The target is a serine/threonine protein phosphatase from Actinomycetes.

Target sequence: MSIPSRADRPAPEDVFDHLRREDGEHVGYIEMTADGRFIPYDRLWVRRGGAMELDEAEAALDEVGLRFLAEDWLLQEADESAGEATWTRVRIREVHRDRVVVARAMEDLSANVAKAVDLVGGIELPLPTTRLRPAR

Starting minibinder sequence: SRLARELLEFFRREFPEEFAEMDEPDLEIVRRQIASQVEAGVLREPDEEAAEYFESFLRYLRARREARRR

Structure prediction before any mutation:
Amino acid sequence: MSIPSRADRPAPEDVFDHLRREDGEHVGYIEMTADGRFIPYDRLWVRRGGAMELDEAEAALDEVGLRFLAEDWLLQEADESAGEATWTRVRIREVHRDRVVVARAMEDLSANVAKAVDLVGGIELPLPTTRLRPAR
Amino acid sequence: SRLARELLEFFRREFPEEFAEMDEPDLEIVRRQIASQVEAGVLREPDEEAAEYFESFLRYLRARREARRR
């Protein structure tokens, strides 16, 4: 699957929360288009399909669910040398409507951090973002 | 929140027939959507723009009910 789309959110007036039927979990958003079709976006505002029928859009989001919380991601960090991006392995800790909080995996910490504590403080990113990619 | 309650009461007055058609699952979706949009700053007060937004949301709910009947 291609990398997540760039940071374009649909107009808020036509976007509605989608709650997964089986457990009421907020698994994404659905945009209602002017021609009466629907576009699914996951909780990270990644578009999960083209314009389709509502039941198809809901099914697509139910399939994605909240798996992003159990996956490793790569965070783009500024590289002060050479100008090339550095991609660091992170986990998603919190997802909000307009931002996400990620934290580096413990095994990625350098020798200068010898603590077994997840209190380092997360890195907050506005959503949508181009700085996160699936680690796959 | 207080704003979300005010908006719900406002929408009940503006769309009485639509609310009469709702079952409890529909009402829960309405409450959650209003709260979400207040938090996002999309709904700020009970005015004409809020009513227009809610009218669009009602079309979405109607489409959702039709899909459930498959």

Every structure and every effect on binding described here is computed, and none is measured.

## Round 1: Q33K

For predicted binding, is Q33K an upgrade or a downgrade? A downgrade, so the starting design remains the baseline.

Q33, in the binder's third helix, hydrogen bonds to the backbone of target V15 and D17 and rests against F16. A glutamine amide can both donate and accept hydrogen bonds, whereas lysine's tip only donates. That may matter here, though the variant cannot be placed reliably on the target.

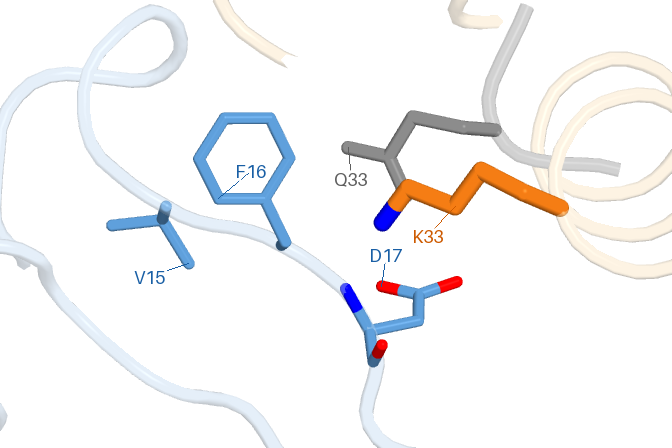
Q33K, with the old side chain in gray, the new one in orange, and target V15, F16 and D17 in blue. These views use one predicted model apiece and draw its polar contacts as dashes; some don't hold up in repeat predictions, and the text doesn't count them.

## Round 2: Q33Y

Is Q33Y expected to bind worse than the baseline? Yes, it is worse, and Q33 stays.

Tyrosine could in principle lie against target F16, but its bulky ring probably cannot reproduce the amide's hydrogen bonds to the backbone of V15 and D17. The modelled complex is too uncertain to show what it does instead.

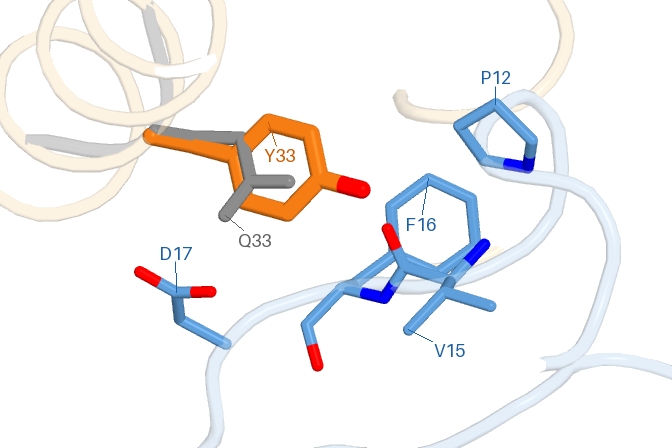
Q33Y, laid onto the baseline's pose, with target P12, V15, F16 and D17.

## Round 3: S36R and Y53R

Do S36R and Y53R enhance predicted binding? No, they reduce it, and neither is kept.

Binder S36, in helix 3, hydrogen bonds to target D17 and R97, while binder Y53, in helix 4, lies against target E13 and F16. Arginine at 36 might crowd and repel R97, and arginine at 53 gives up an aromatic surface. With no dependable structure, either edit could be responsible.

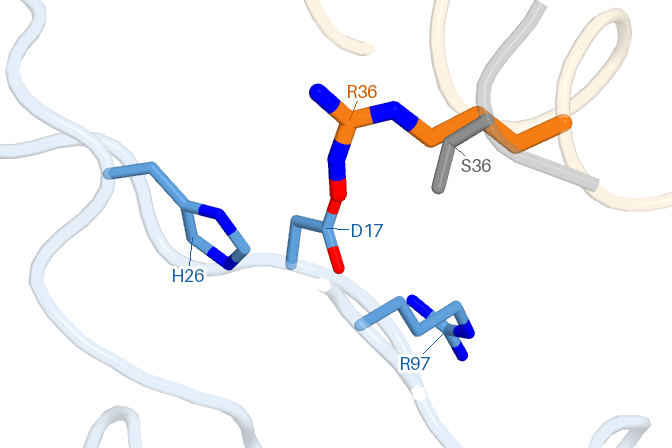
S36R, with target D17, H26 and R97.

## Round 4: Y53L and Y60F

Does Y53L with Y60F retain, exceed or fall short of the baseline's predicted binding? It falls short, so both tyrosines stay.

Both sit in binder helix 4 and touch target F16, with Y60 also reaching target I30 and L54. Leucine removes one ring, and phenylalanine takes the hydroxyl off the other. The variant's placement is uncertain, and this round cannot separate the two losses.

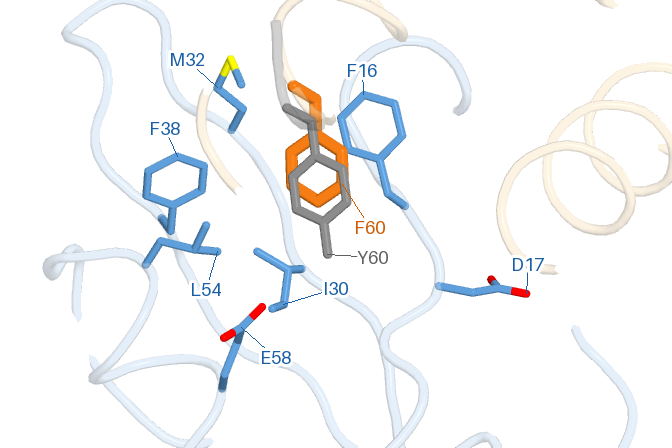
Y60F, with target residues including F16, I30, M32, F38 and L54.

## Round 5: Q37L

Which word fits the predicted binding of Q37L, stronger or weaker? Stronger, by a wide margin, and this variant becomes the baseline.

Q37, in binder helix 3, only grazes target P12, V15 and R97. Leucine settles against R97, plausibly because an arginine's hydrocarbon stem suits a nonpolar partner. Nearby, binder Q33, A40 and Y53 gain contact with target D17, R97 and P12, respectively. A closer fit here seems to outweigh binder Y60 losing target I30 and binder R68 losing target R21.

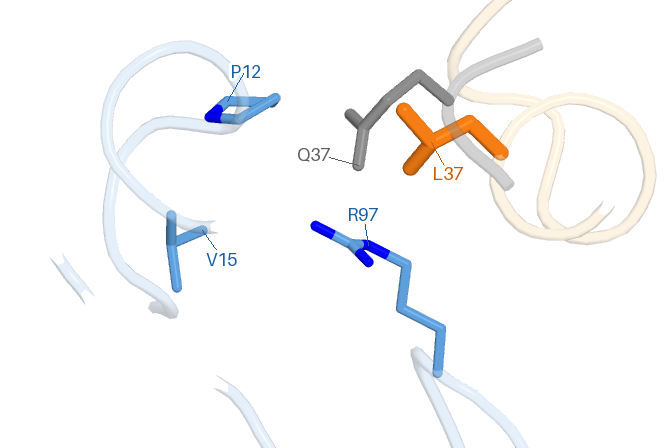
Q37L, with target P12, V15 and R97.

## Round 6: Q33W and Y53R

Is Q33W with Y53R a predicted upgrade or downgrade? A large downgrade, and both edits are dropped.

In the baseline, binder Q33 touches target D17 and hydrogen bonds to its backbone, while binder Y53 covers target P12, E13 and F16. Tryptophan may be too bulky for the first site, and flexible, charged arginine may cover the second poorly. No trustworthy pose is available to check either idea.

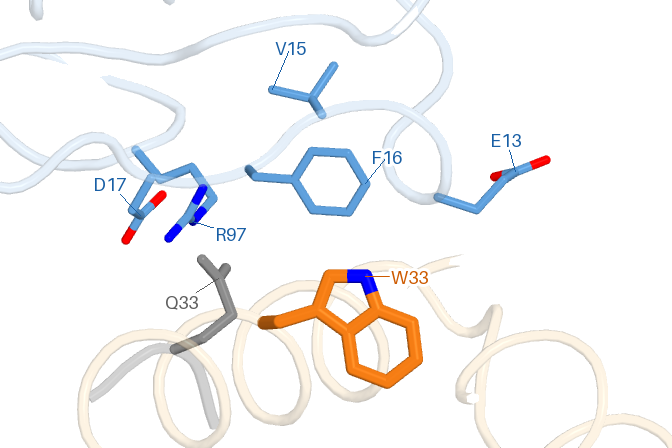
Q33W, with target E13, V15, F16, D17 and R97.

## Round 7: V42W and A63M

Is V42W with A63M predicted to bind worse than the baseline? Yes, far worse, so the baseline stands.

V42, in a binder loop, touches target P12, and tryptophan adds R9, W45 and R97. In binder helix 4, methionine presses on target M32 and F38, which alanine hardly reaches. Binder S36 also gains a hydrogen bond to target R97. These contacts do not explain the loss, but they show that touching more of the target need not improve a design.

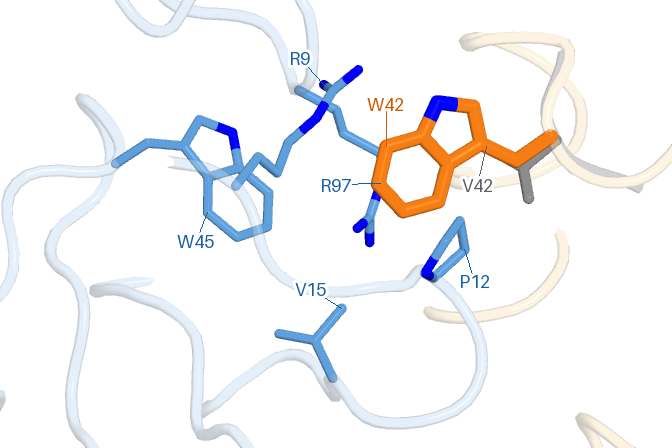
V42W, with target R9, P12, V15, W45 and R97.

## Round 8: V42D and F57W

Do V42D and F57W enhance modelled binding? No, they reduce it, and neither goes forward.

Both binder positions keep their target partners, P12 for 42 and F16 for 57 in helix 4. Binder R32 trades a hydrogen bond to the backbone of target G24 for one to H26 and a salt bridge with D17. Meanwhile binder Y53 leaves target F16, and binder Q33 loses its packing against D17. A charge beside proline or a larger ring beside F16 could each be the cost.

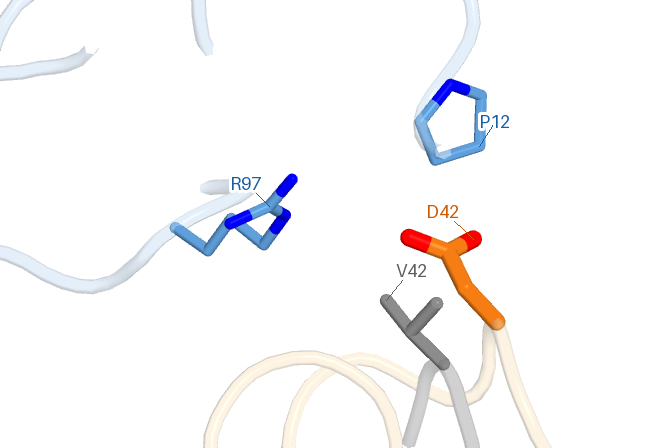
V42D, with target P12 and R97.

## Round 9: Y53L and Y60F alongside L37

With binder L37 in place, does Y53L with Y60F retain, exceed or fall short of the baseline's predicted binding? It falls far short and is set aside.

Binder F60 keeps the tyrosine's contacts with target F16, M32 and F38. Binder L53, however, loses F16 and only brushes target P12 and E13. That points toward position 53, where leucine seems to lack the ring's reach, although the paired edits leave this unproven.

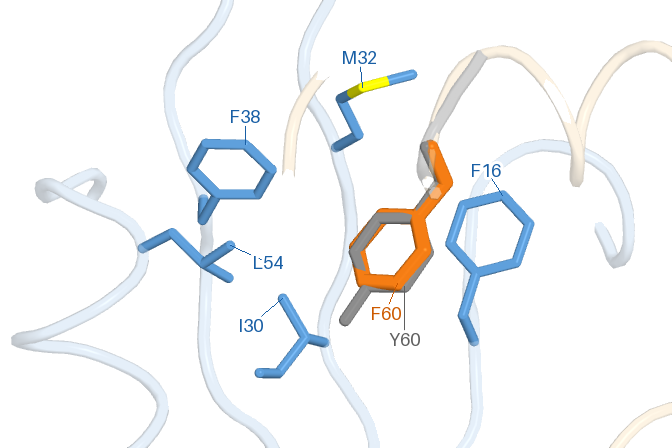
Y60F, with target F16, I30, M32, F38 and L54.

## Round 10: Y53I and R64F

Is predicted binding stronger or weaker with Y53I and R64F? Much weaker, so the baseline holds.

R64, in binder helix 4, leans on target L54 and forms a salt bridge with E58. Phenylalanine cannot make that charge pair, and isoleucine at 53 offers less surface to target P12, E13 and F16. Both may contribute, but the variant has no reliable docked arrangement to inspect.

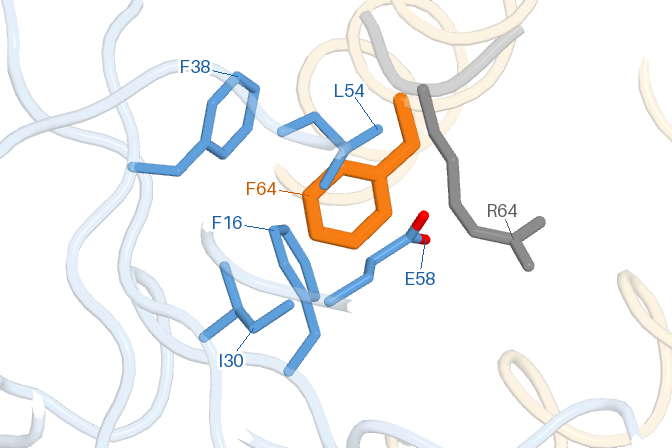
R64F, with target F16, I30, F38, L54 and E58.

## Round 11: A40Y and Y53I

For computed binding, is A40Y with Y53I an upgrade or a downgrade? A downgrade, and neither edit is kept.

At 40, in binder helix 3, tyrosine meets target R97 just as alanine does. Binder I53 keeps target E13 but loses P12 and F16. Binder R32 and Q33 also lose their hydrogen bonds to the target backbone at G24 and D17. The added bulk finds no new partner while existing contacts thin out, which plausibly explains the result.

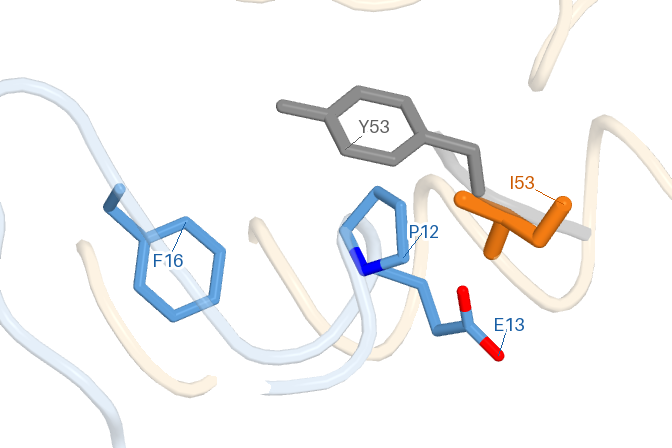
Y53I, with target P12, E13 and F16.

## Round 12: Q33Y and R59F

Is Q33Y with R59F expected to bind worse than the baseline? Yes, much worse, and both are discarded.

The binder shifts, and its Y33 hydrogen bonds to the backbone of target E13 instead of D17. In binder helix 4, R59 only skims target M32, and phenylalanine finds no lasting partner. Binder R32 gains a salt bridge with D17, but binder S36 loses its hydrogen bond there and binder L37 leaves target R97. The new contacts apparently fail to repay the lost ones.

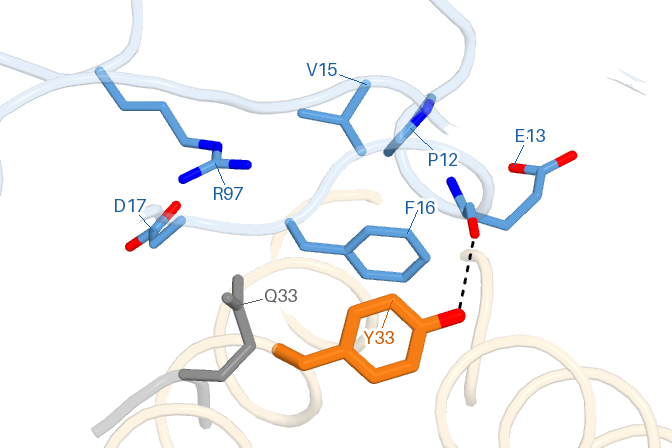
Q33Y, with target residues including E13, F16, D17 and R97.

## Round 13: R64M and A67E

Do R64M and A67E enhance predicted binding? Yes, they do, and both enter the baseline.

Binder M64 keeps contact with target L54 but gives up the salt bridge to E58, as does binder R68. A turn along helix 4, binder E67 retains alanine's contact with L54 and adds a salt bridge to target R21 and a hydrogen bond to the backbone of D55. Binder Y60 gains target I30 and L54, and binder R59 gains target M32. Together these gains seem to outweigh placing a glutamate near the target's acidic D55 and E58.

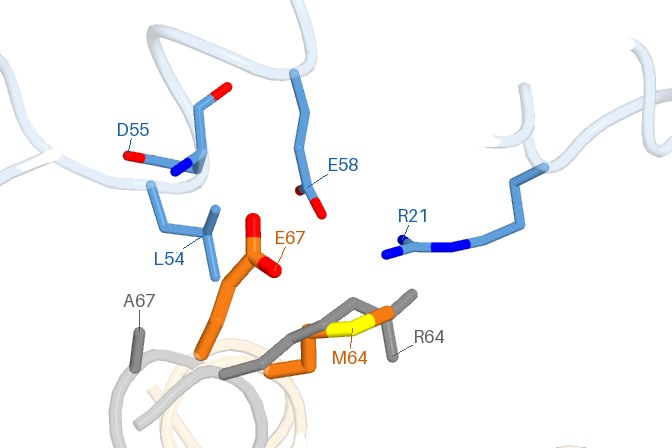
A67E and R64M, with target R21, L54, D55 and E58.

## Round 14: M64R

Does M64R retain, exceed or fall short of the baseline's predicted binding? It falls far short, so M64 stays.

Arginine still touches target L54 and restores the salt bridge with E58, but it also sits near the positive target R21, and binder Y60 loses L54. Repulsion and looser packing may cost more than the bridge returns. This single edit shows that methionine matters in this particular setting, with binder E67 present.

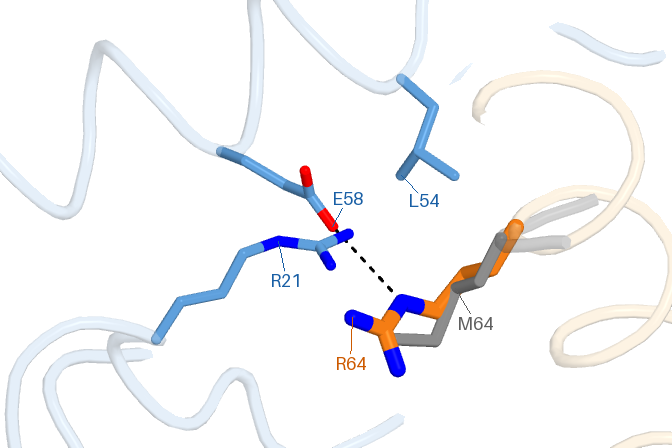
M64R, with target R21, L54 and E58.

## Round 15: Q33M and E67M

Which describes modelled binding with Q33M and E67M, stronger or weaker? Far weaker, and the baseline is unchanged.

Methionine is about as long as either residue but lacks their polar ends. It cannot replace binder Q33's hydrogen bond to the backbone of target D17, or binder E67's links to target R21 and D55. Those losses are a likely cause, though the variant's pose is unresolved.

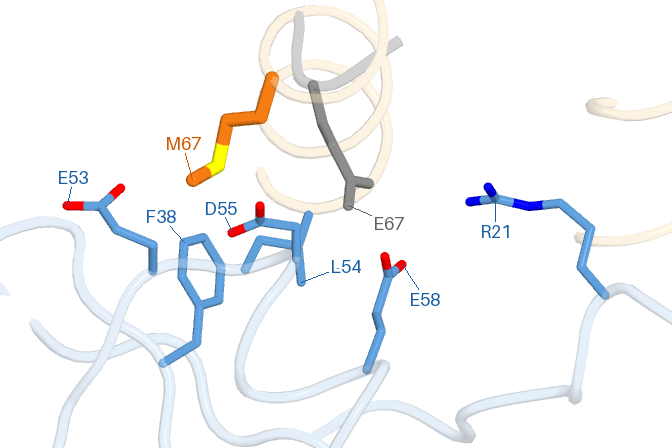
E67M, laid onto the baseline's pose, with target residues including R21, L54, D55 and E58.

## Round 16: E49S

Is E49S an upgrade or a downgrade for predicted binding? A large downgrade, so E49 stays.

E49, in binder helix 4, has no consistent contact with the target, yet the serine variant cannot be docked with confidence. Contacts do not explain this. Glutamate favors helices more than serine does, so an effect on the binder's own fold is one possibility.

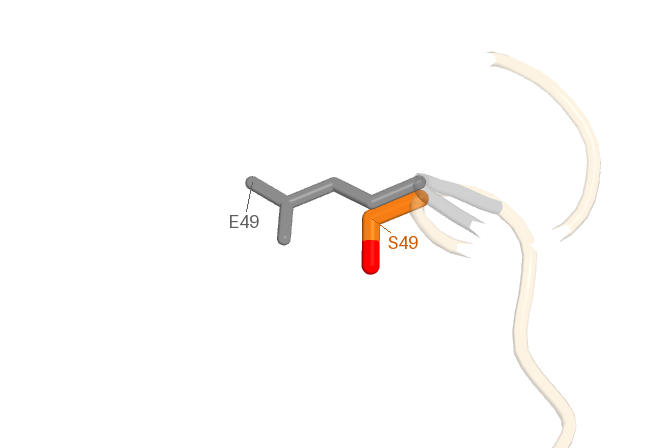
E49S, laid onto the baseline's pose, with no target residue near enough to draw.

## Round 17: F57A and M64R

Is F57A with M64R predicted to bind worse than the baseline? No, it is better, and both edits are carried forward.

Binder A57 still touches target F16, and the pose shifts. Binder R64 meets target L54 and bridges to E58, now without the close approach to R21. Binder E28 gains target L19, binder R32 swaps its hydrogen bond to target G24 for a salt bridge with D17, and binder Q33 moves its backbone bonding from target D17 to P12 and E13.

Only F57A distinguishes this variant from that of round 14, so it accounts for the reversal. The smaller side chain presumably lets the binder settle where arginine is useful.

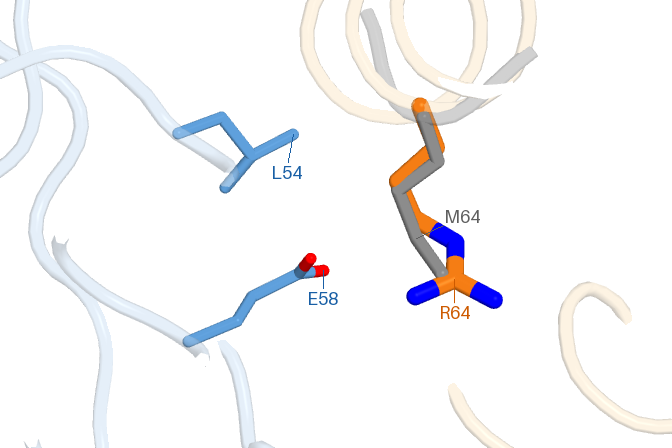
M64R, with target L54 and E58.

## Round 18: Y60F

Does Y60F enhance computed binding? No, it is essentially unaltered, and the baseline keeps Y60.

Phenylalanine loses target I30 but holds F16, M32, F38 and L54, so the ring appears to do most of the work on this hydrophobic patch. That adds to the suspicion on Y53L in rounds 4 and 9, although those baselines differ from this one.

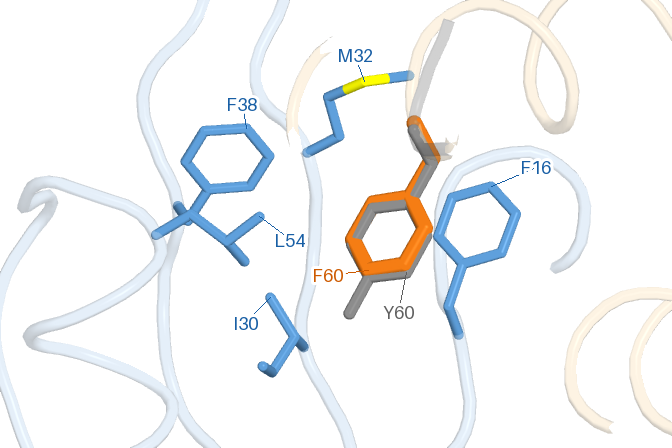
Y60F, with target F16, I30, M32, F38 and L54.

## Round 19: Q33F and E67H

Does Q33F with E67H retain, exceed or fall short of the baseline's predicted binding? It roughly retains it, and neither edit is adopted.

Binder F33 lies against target E13 and F16, giving up the glutamine's backbone hydrogen bonds. Binder H67 keeps target L54 and loses D55, but also removes a negative charge from beside D55 and E58. Binder A40 and S56 lose target P12 and D14, respectively. New packing and reduced repulsion may balance these losses, or one edit may mask the other.

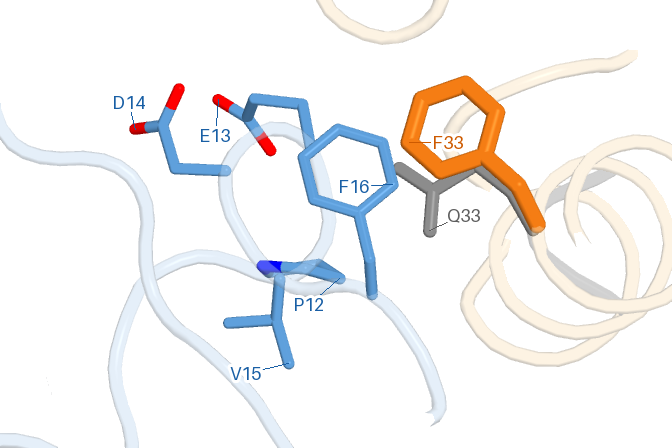
Q33F, with target P12, E13, D14, V15 and F16.

## What this target wants

The best design is the round 17 baseline, predicted to bind far better than the start. It carries Q37L, F57A and A67E, with position 64 back at its original arginine.

Its sequence: SRLARELLEFFRREFPEEFAEMDEPDLEIVRRQIASLVEAGVLREPDEEAAEYFESALRYLRARREERRR

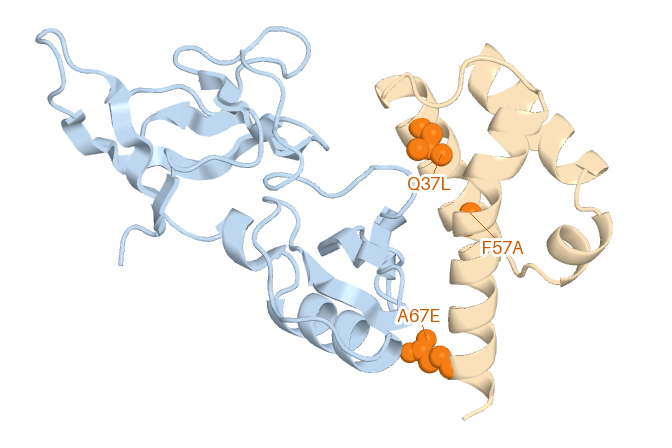
The whole final complex, with the target in pale blue, the binder in pale orange and the side chains that differ from the start as orange spheres.

On binder helix 3, the predictions most clearly favor nonpolar leucine over glutamine at 37, which ends up against target P12 and E13. Around it, arginine at 32 pairs with target D17, a small serine at 36 sits by target R97, and glutamine at 33 hydrogen bonds to the target backbone. Glutamine is the safest choice there, since the only replacement that holds level is phenylalanine, in the shifted design and alongside E67H.

On binder helix 4, they favor tyrosine at 53 and a ring, tyrosine or phenylalanine, at 60 over target F16, M32, F38 and L54. Positions 57 and 64 are best chosen together: methionine suits 64 when 57 is phenylalanine, but a small alanine at 57 with arginine reaching target E58 does better still. Glutamate at 67 bonds to the backbone of target D55, though its own contribution is never isolated.

The predictions argue against replacing binder Y53 with leucine, isoleucine or arginine, and against tryptophan or aspartate at binder 42, although that evidence all comes from paired edits. They also favor keeping binder E49, despite its lack of a target partner, and judging any added contact or salt bridge by what it does to the rest of the interface.